Interviewer: The target is a DM2 domain-containing protein from Iris pallida.

Target sequence: MYQYFLKFTCCCQTKGGSGGLSKVCSVLPELQAIVGEPTMARTQIVKQLWAYIRKNNLQDLANKRKIICSDELRLVFETNSTDMFKMNKLLAKHILPLERIKV

Starting nanobody, numbered sequentially: QVQLVESGGGLVQAGGSLRLSCAASERIDNLYAMGWFRQAPGKEREFVAAIVTIAGITDYADSVKGRFTISRDNNKNTISLQMNSLKPEDTAVYYCAAQDLGSYSTSDDPFDHWGQGTQVTVSS

Structure prediction before any mutation:
Amino acid sequence: MYQYFLKFTCCCQTKGGSGGLSKVCSVLPELQAIVGEPTMARTQIVKQLWAYIRKNNLQDLANKRKIICSDELRLVFETNSTDMFKMNKLLAKHILPLERIKV
Amino acid sequence: QVQLVESGGGLVQAGGSLRLSCAASERIDNLYAMGWFRQAPGKEREFVAAIVTIAGITDYADSVKGRFTISRDNNKNTISLQMNSLKPEDTAVYYCAAQDLGSYSTSDDPFDHWGQGTQVTVSS
């Protein structure tokens, strides 16, 4: 029930379009350790994640699609490695509506 | 909704080249990724190439590496697929696809938006 409700009511998604990317969201502690802020727009969360990946050389040398998780990133993705397209969905559970935290 | 419109398909002889283009209805740097998939008659849709538009990082299916090049043009709000050294087995409907930033989708498919497709036919 609770997790199902989150999937339908996340404030980070617009109600009728591709907008809402500048809307500030809450960031859970594991992801905060990577992006550096407790609240952040979704576009900035993804940009900071990629900055972290590049700074720490987390892309596999032979296969740029493969992301080899650091200790910190394993707490977010719950795996030792992931795919650079699939990791975008793994972020979802660490990004919450700002309104939800206030409630 | 992001709308995606493919163009540039057609008939070409084996060994020839085509350039596909995909126009997006919003800025592509506001999307996480864009890519190309293809489906031949009687086969499942397969991955061809993609770009993480926010980072500029590309990936290709093994069957097209060295022959196909994906690129983006943020000013024209498009991605392109340059297809060289075409083979009859490249014959398919080619679909443009896009992935939203931080999608909450429960679908196993990472790509959220799809174009109508453009036919590519390579004659031997």

Nothing here has been made or tested, and all structures and binding effects are predictions.

What do p.Ala50Met and p.Ile54Val do to the nanobody?

Designer: They are predicted to impair binding. In CDR2, methionine adds target Met84 to alanine's contact with Phe85, while the shorter valine keeps target Val46 but loses Lys47. That loss may outweigh the gain, and the starting sequence remains the working design.

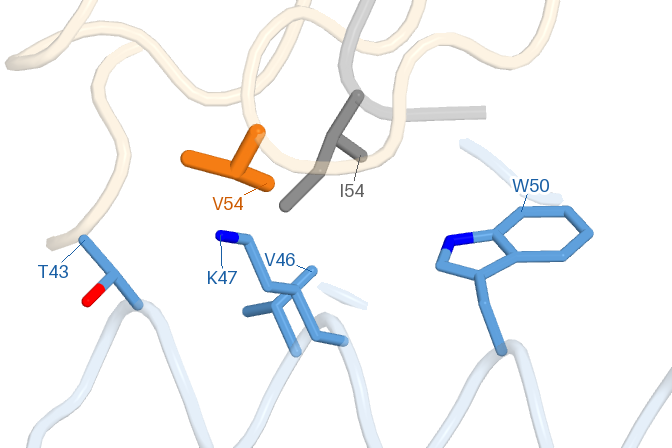
The p.Ile54Val mutation near target Val46 and Lys47, with the old side chain gray, the new one orange and target residues blue. The close-ups each come from a single predicted structure, whose polar contacts are dashed; the text follows the consensus of the predictions, so the two can differ.

Interviewer: How about p.Tyr32Val, p.Asp59Pro and p.Gln99Asn?

Designer: This design is less likely to bind, by the model. Valine in CDR1 cannot make tyrosine's hydrogen bonds to target Trp50 and the Met84 backbone. Proline trades target Arg65 for Met84, asparagine in CDR3 loses contact with target Asn88, and the nanobody shifts.

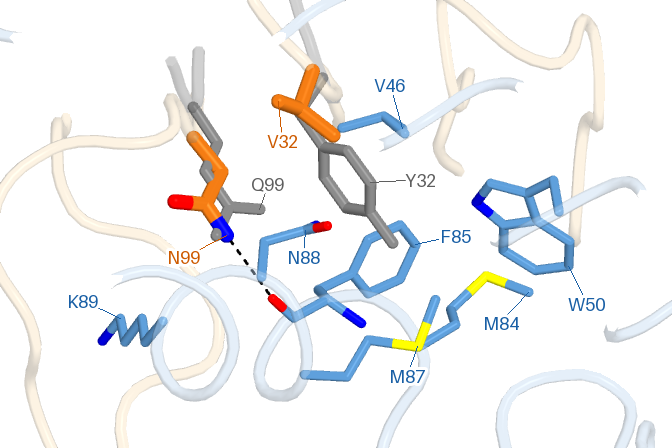
The p.Tyr32Val and p.Gln99Asn mutations with target Trp50, Met84, Phe85 and Asn88.

Interviewer: And p.Ile54Trp with p.Leu101Gln?

Designer: Predicted binding weakens. Tryptophan reaches target Trp50, but binder Val52 and Ala55 lose touch with it. In CDR3, glutamine gives up leucine's contacts with target Thr43 and Val46, a helical patch that probably prefers a nonpolar partner.

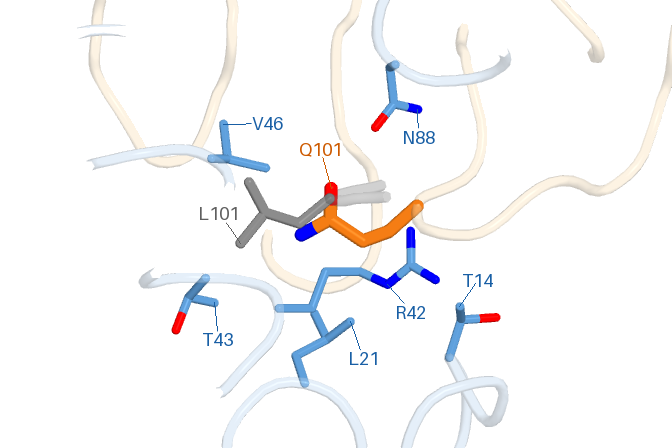
The p.Leu101Gln mutation among target Leu21, Arg42, Thr43 and Val46.

Interviewer: What happens with p.Glu26Thr and p.Tyr32Leu?

Designer: The model makes binding less likely. Neither residue at binder position 26 steadily touches the target. Leucine still rests against target Val46 and Asn88, but tyrosine's hydrogen bonds vanish and the nanobody moves, suggesting that hydrophobic bulk is not enough.

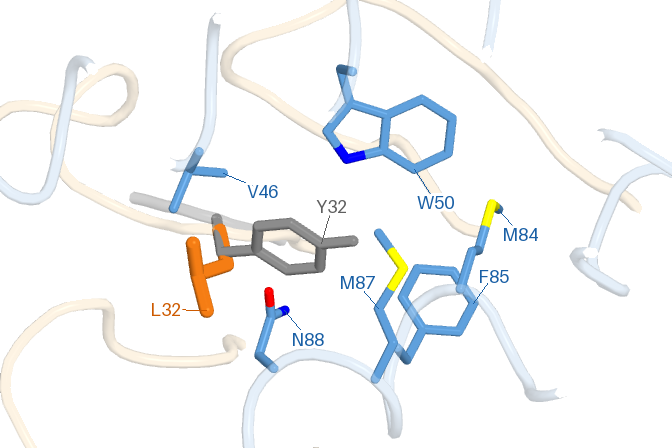
The p.Tyr32Leu mutation beside target Val46, Trp50, Met84 and Asn88.

Interviewer: What about p.Tyr32Asp with p.Pro110Leu?

Designer: They are predicted to impair binding severely. Of tyrosine's partners, aspartate keeps only target Asn88, and its charge probably suits this largely nonpolar site poorly. Leucine in CDR3 picks up target Lys86, but the pose shifts and binder Leu101 leaves target Leu21.

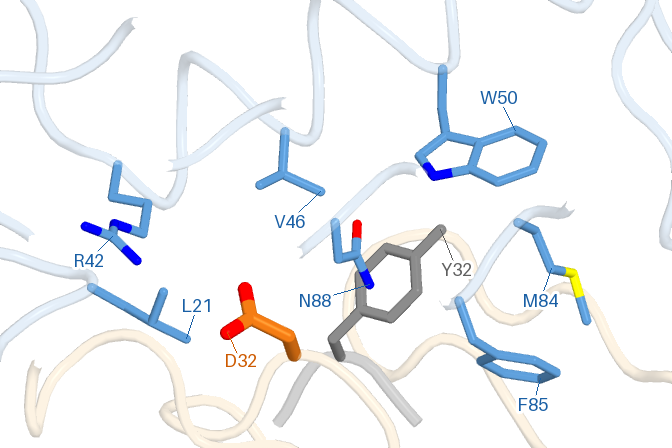
The p.Tyr32Asp mutation with target Val46, Trp50, Met84 and Asn88.

Interviewer: How do p.Tyr32Thr and p.Gln99Ser fare?

Designer: Binding is predicted to suffer. Threonine has a hydroxyl but seems too short for tyrosine's hydrogen bonds, and touches only target Asn88. Serine loses glutamine's hydrogen bond to the target's Phe85 backbone.

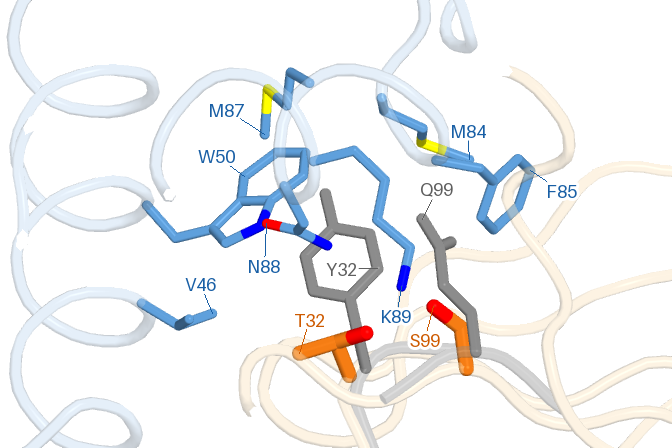
The p.Tyr32Thr and p.Gln99Ser mutations near target Trp50, Phe85 and Asn88.

Interviewer: And p.Ala50Gln with p.Ser105Glu?

Designer: By the model, the pair is less likely to bind. Glutamine meets target Phe85, as alanine does. Glutamate in CDR3 might seem a natural partner for target Lys89, yet it forms no salt bridge and loses serine's hydrogen bond. The backbone of binder Asp109 also releases that lysine.

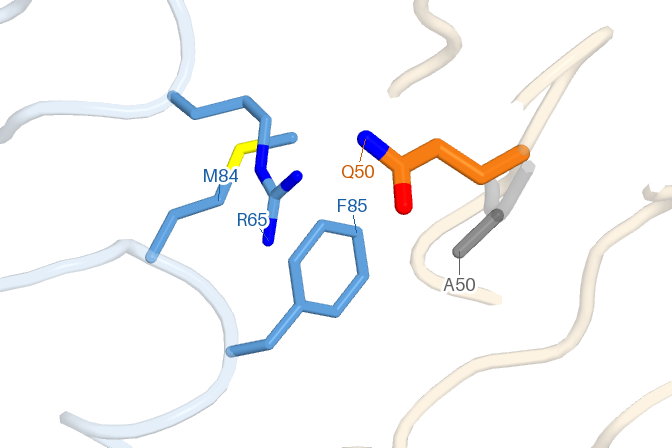
The p.Ala50Gln mutation beside target Arg65, Met84 and Phe85.

Interviewer: What do p.Asn30Ser and p.Gly102Gln do?

Designer: They are predicted to improve binding, and both enter the working design. Serine in CDR1 only grazes target Leu21, where asparagine nestles against it. Glutamine in CDR3 gives up glycine's backbone hydrogen bonds to target Arg42 and Asn88, but lies against Gln13 and Arg42 and bonds to the Cys12 backbone. Binder Leu101 gains a backbone bond to target Asn88. The added reach may help, though neither mutation appears alone.

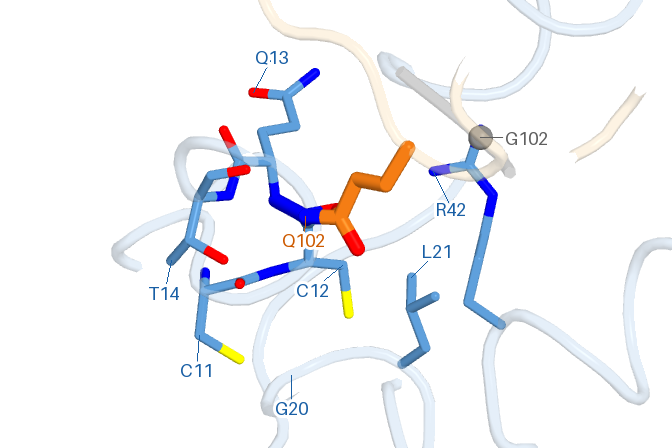
The p.Gly102Gln mutation with target Cys12, Gln13 and Arg42.

Interviewer: From there, what about p.Tyr32Phe and p.Ser103Glu?

Designer: Predicted binding falls below the working design's. Phenylalanine keeps the ring's contacts and adds target Met87, while glutamate in CDR3 forms a salt bridge with target Lys7. But the hydrogen bonds to target Trp50 and Met84 are gone, which points to tyrosine's hydroxyl as important.

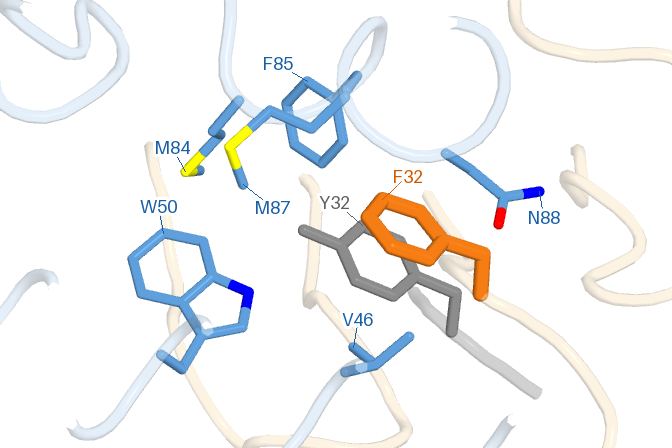
The p.Tyr32Phe mutation among target Trp50, Met84, Phe85 and Met87.

Interviewer: And p.Gln99Glu, p.Gln102Leu and p.Ser107Gly, all in CDR3?

Designer: Predicted binding is essentially unchanged, so the working design stays. Glutamate loses the hydrogen bond to target Phe85, and leucine loses the one to Cys12 while still touching Gln13 and Arg42. Glycine keeps the backbone bond to target Lys89. Neither lost bond looks indispensable.

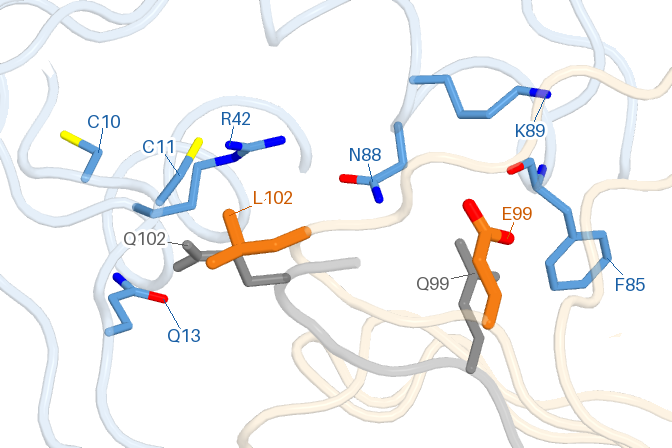
The p.Gln102Leu and p.Gln99Glu mutations near target Gln13, Arg42, Phe85 and Asn88.

Interviewer: What comes of p.Tyr32Leu, p.Asp100Gly and p.Asp112Glu?

Designer: The design is far less likely to bind, by the model. Leucine loses tyrosine's hydrogen bonds and its contact with target Phe85. Binder positions 100 and 101 both lose backbone bonds to target Asn88, perhaps because glycine loosens CDR3. Position 112 has no steady contact either way.

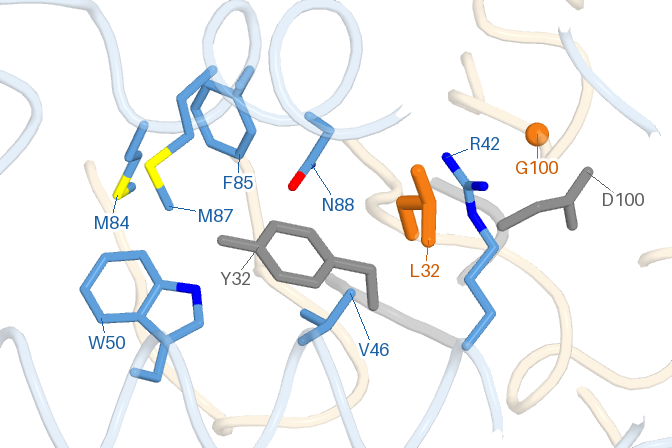
The p.Tyr32Leu and p.Asp100Gly mutations with target Trp50, Phe85 and Asn88.

Interviewer: How about p.Leu101Thr with p.Pro110Glu?

Designer: Predicted binding drops sharply. Threonine touches only target Arg42, losing Leu21, Thr43, Val46 and leucine's backbone hydrogen bonds. Glutamate gains a salt bridge to target Arg65 but sits near the like-charged Asp83, which may offset it.

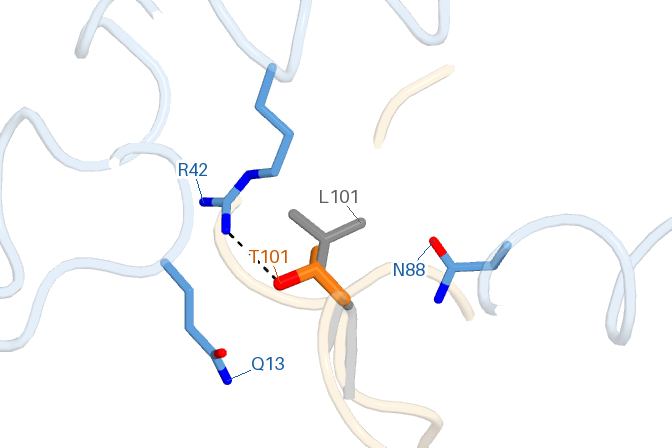
The p.Leu101Thr mutation near target Gln13, Arg42 and Asn88, with the old binder laid onto the new pose.

Interviewer: And p.Leu101Glu with p.Phe111Leu?

Designer: These are predicted to impair binding greatly. The model cannot place this nanobody reliably, so its contacts are unknown. Plausibly, a charge is unwelcome where leucine meets target Leu21 and Val46, and removing the ring that touches target Phe85 adds to the cost.

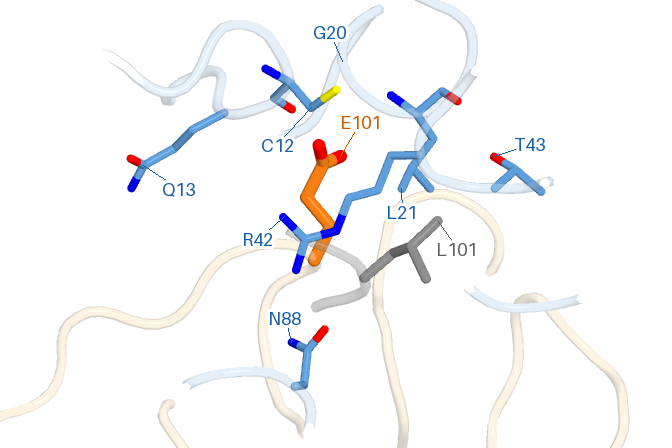
The p.Leu101Glu mutation with target Leu21, Arg42 and Thr43.

Interviewer: What about p.Ala55Val and p.Ser107Gly?

Designer: Binding becomes more likely, by the model, and both join the working design. Valine in CDR2 loses alanine's backbone bond to target Arg54 but covers Lys47 as well as Trp50. Glycine now only brushes target Lys89, while binder Gln99 gains a hydrogen bond to target Asn88. Valine's extra nonpolar surface is a plausible, unproven cause.

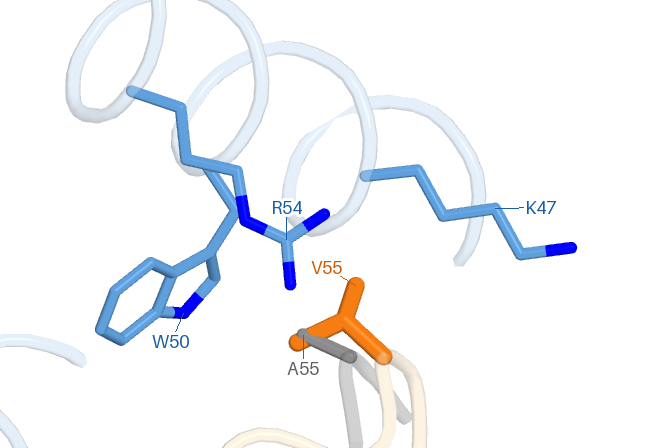
The p.Ala55Val mutation beside target Lys47, Trp50 and Arg54.

Interviewer: How do p.Ser30Tyr, p.Asp59Glu and p.Asp109Leu compare?

Designer: They are predicted to impair binding and are not kept. Tyrosine adds target Ser18 to Leu21, glutamate adds Lys64 to Arg65 and Met84, and leucine preserves the backbone bond to target Lys89. These contacts do not explain the decline.

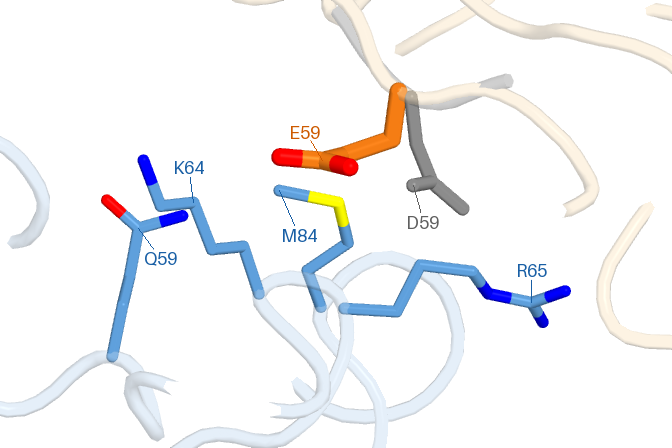
The p.Asp59Glu mutation near target Lys64, Arg65 and Met84.

Interviewer: And p.Ile28Leu, p.Val52Ile and p.Tyr104Asp?

Designer: Together they are predicted to improve binding, and all are kept. Isoleucine in CDR2 adds target Met84 to valine's Trp50 and Phe85, perhaps filling that hydrophobic patch better. Position 28 stays clear of the target, and aspartate in CDR3 abandons tyrosine's contacts with target Cys10 and Ala92. No mutation can take sole credit.

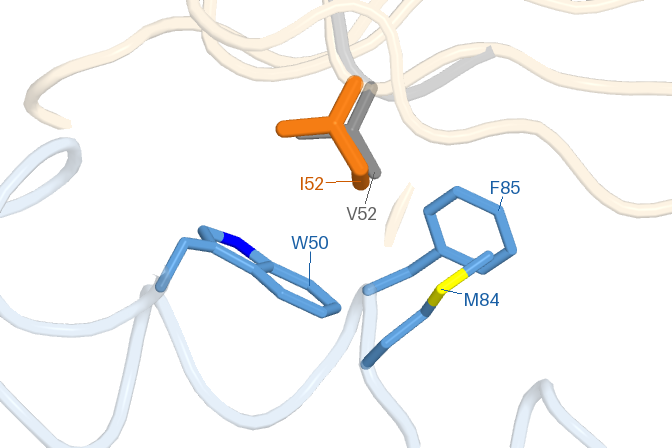
The p.Val52Ile mutation among target Trp50, Met84 and Phe85.

Interviewer: Which design is best overall?

Designer: That one, carrying p.Ile28Leu, p.Asn30Ser, p.Val52Ile, p.Ala55Val, p.Gly102Gln, p.Tyr104Asp and p.Ser107Gly. By the model, it is far more likely to bind than the starting nanobody, and its interface is confidently predicted.

Final sequence: QVQLVESGGGLVQAGGSLRLSCAASERLDSLYAMGWFRQAPGKEREFVAAIITIVGITDYADSVKGRFTISRDNNKNTISLQMNSLKPEDTAVYYCAAQDLQSDSTGDDPFDHWGQGTQVTVSS

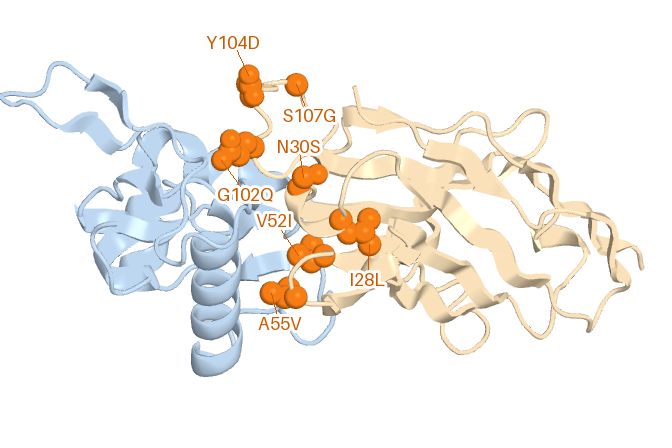
The whole final complex, target pale blue and binder pale orange, with side chains that differ from the start as orange spheres.

Interviewer: What does this target want from a binder?

Designer: The predictions favor nonpolar cover over target Val46, Lys47, Trp50, Met84 and Phe85, supplied by binder Ile52, Ile54, Val55 and Ile57, with small Ala33 and Ala50, Pro110 and aromatic Phe111 around target Phe85. They favor tyrosine at binder position 32, for both ring and hydroxyl, and leucine at 101, beside target Arg42 and Thr43, with a long side chain at 102. Polar partners suit target Asn88 and Lys89: binder Gln99, Ser105, Asp112 and the CDR3 backbone.

Although mutations always come in groups, the predictions argue against replacing binder Tyr32, making position 101 polar or charged, enlarging Ala50, or giving up hydrogen bonds and nonpolar contacts for a new salt bridge.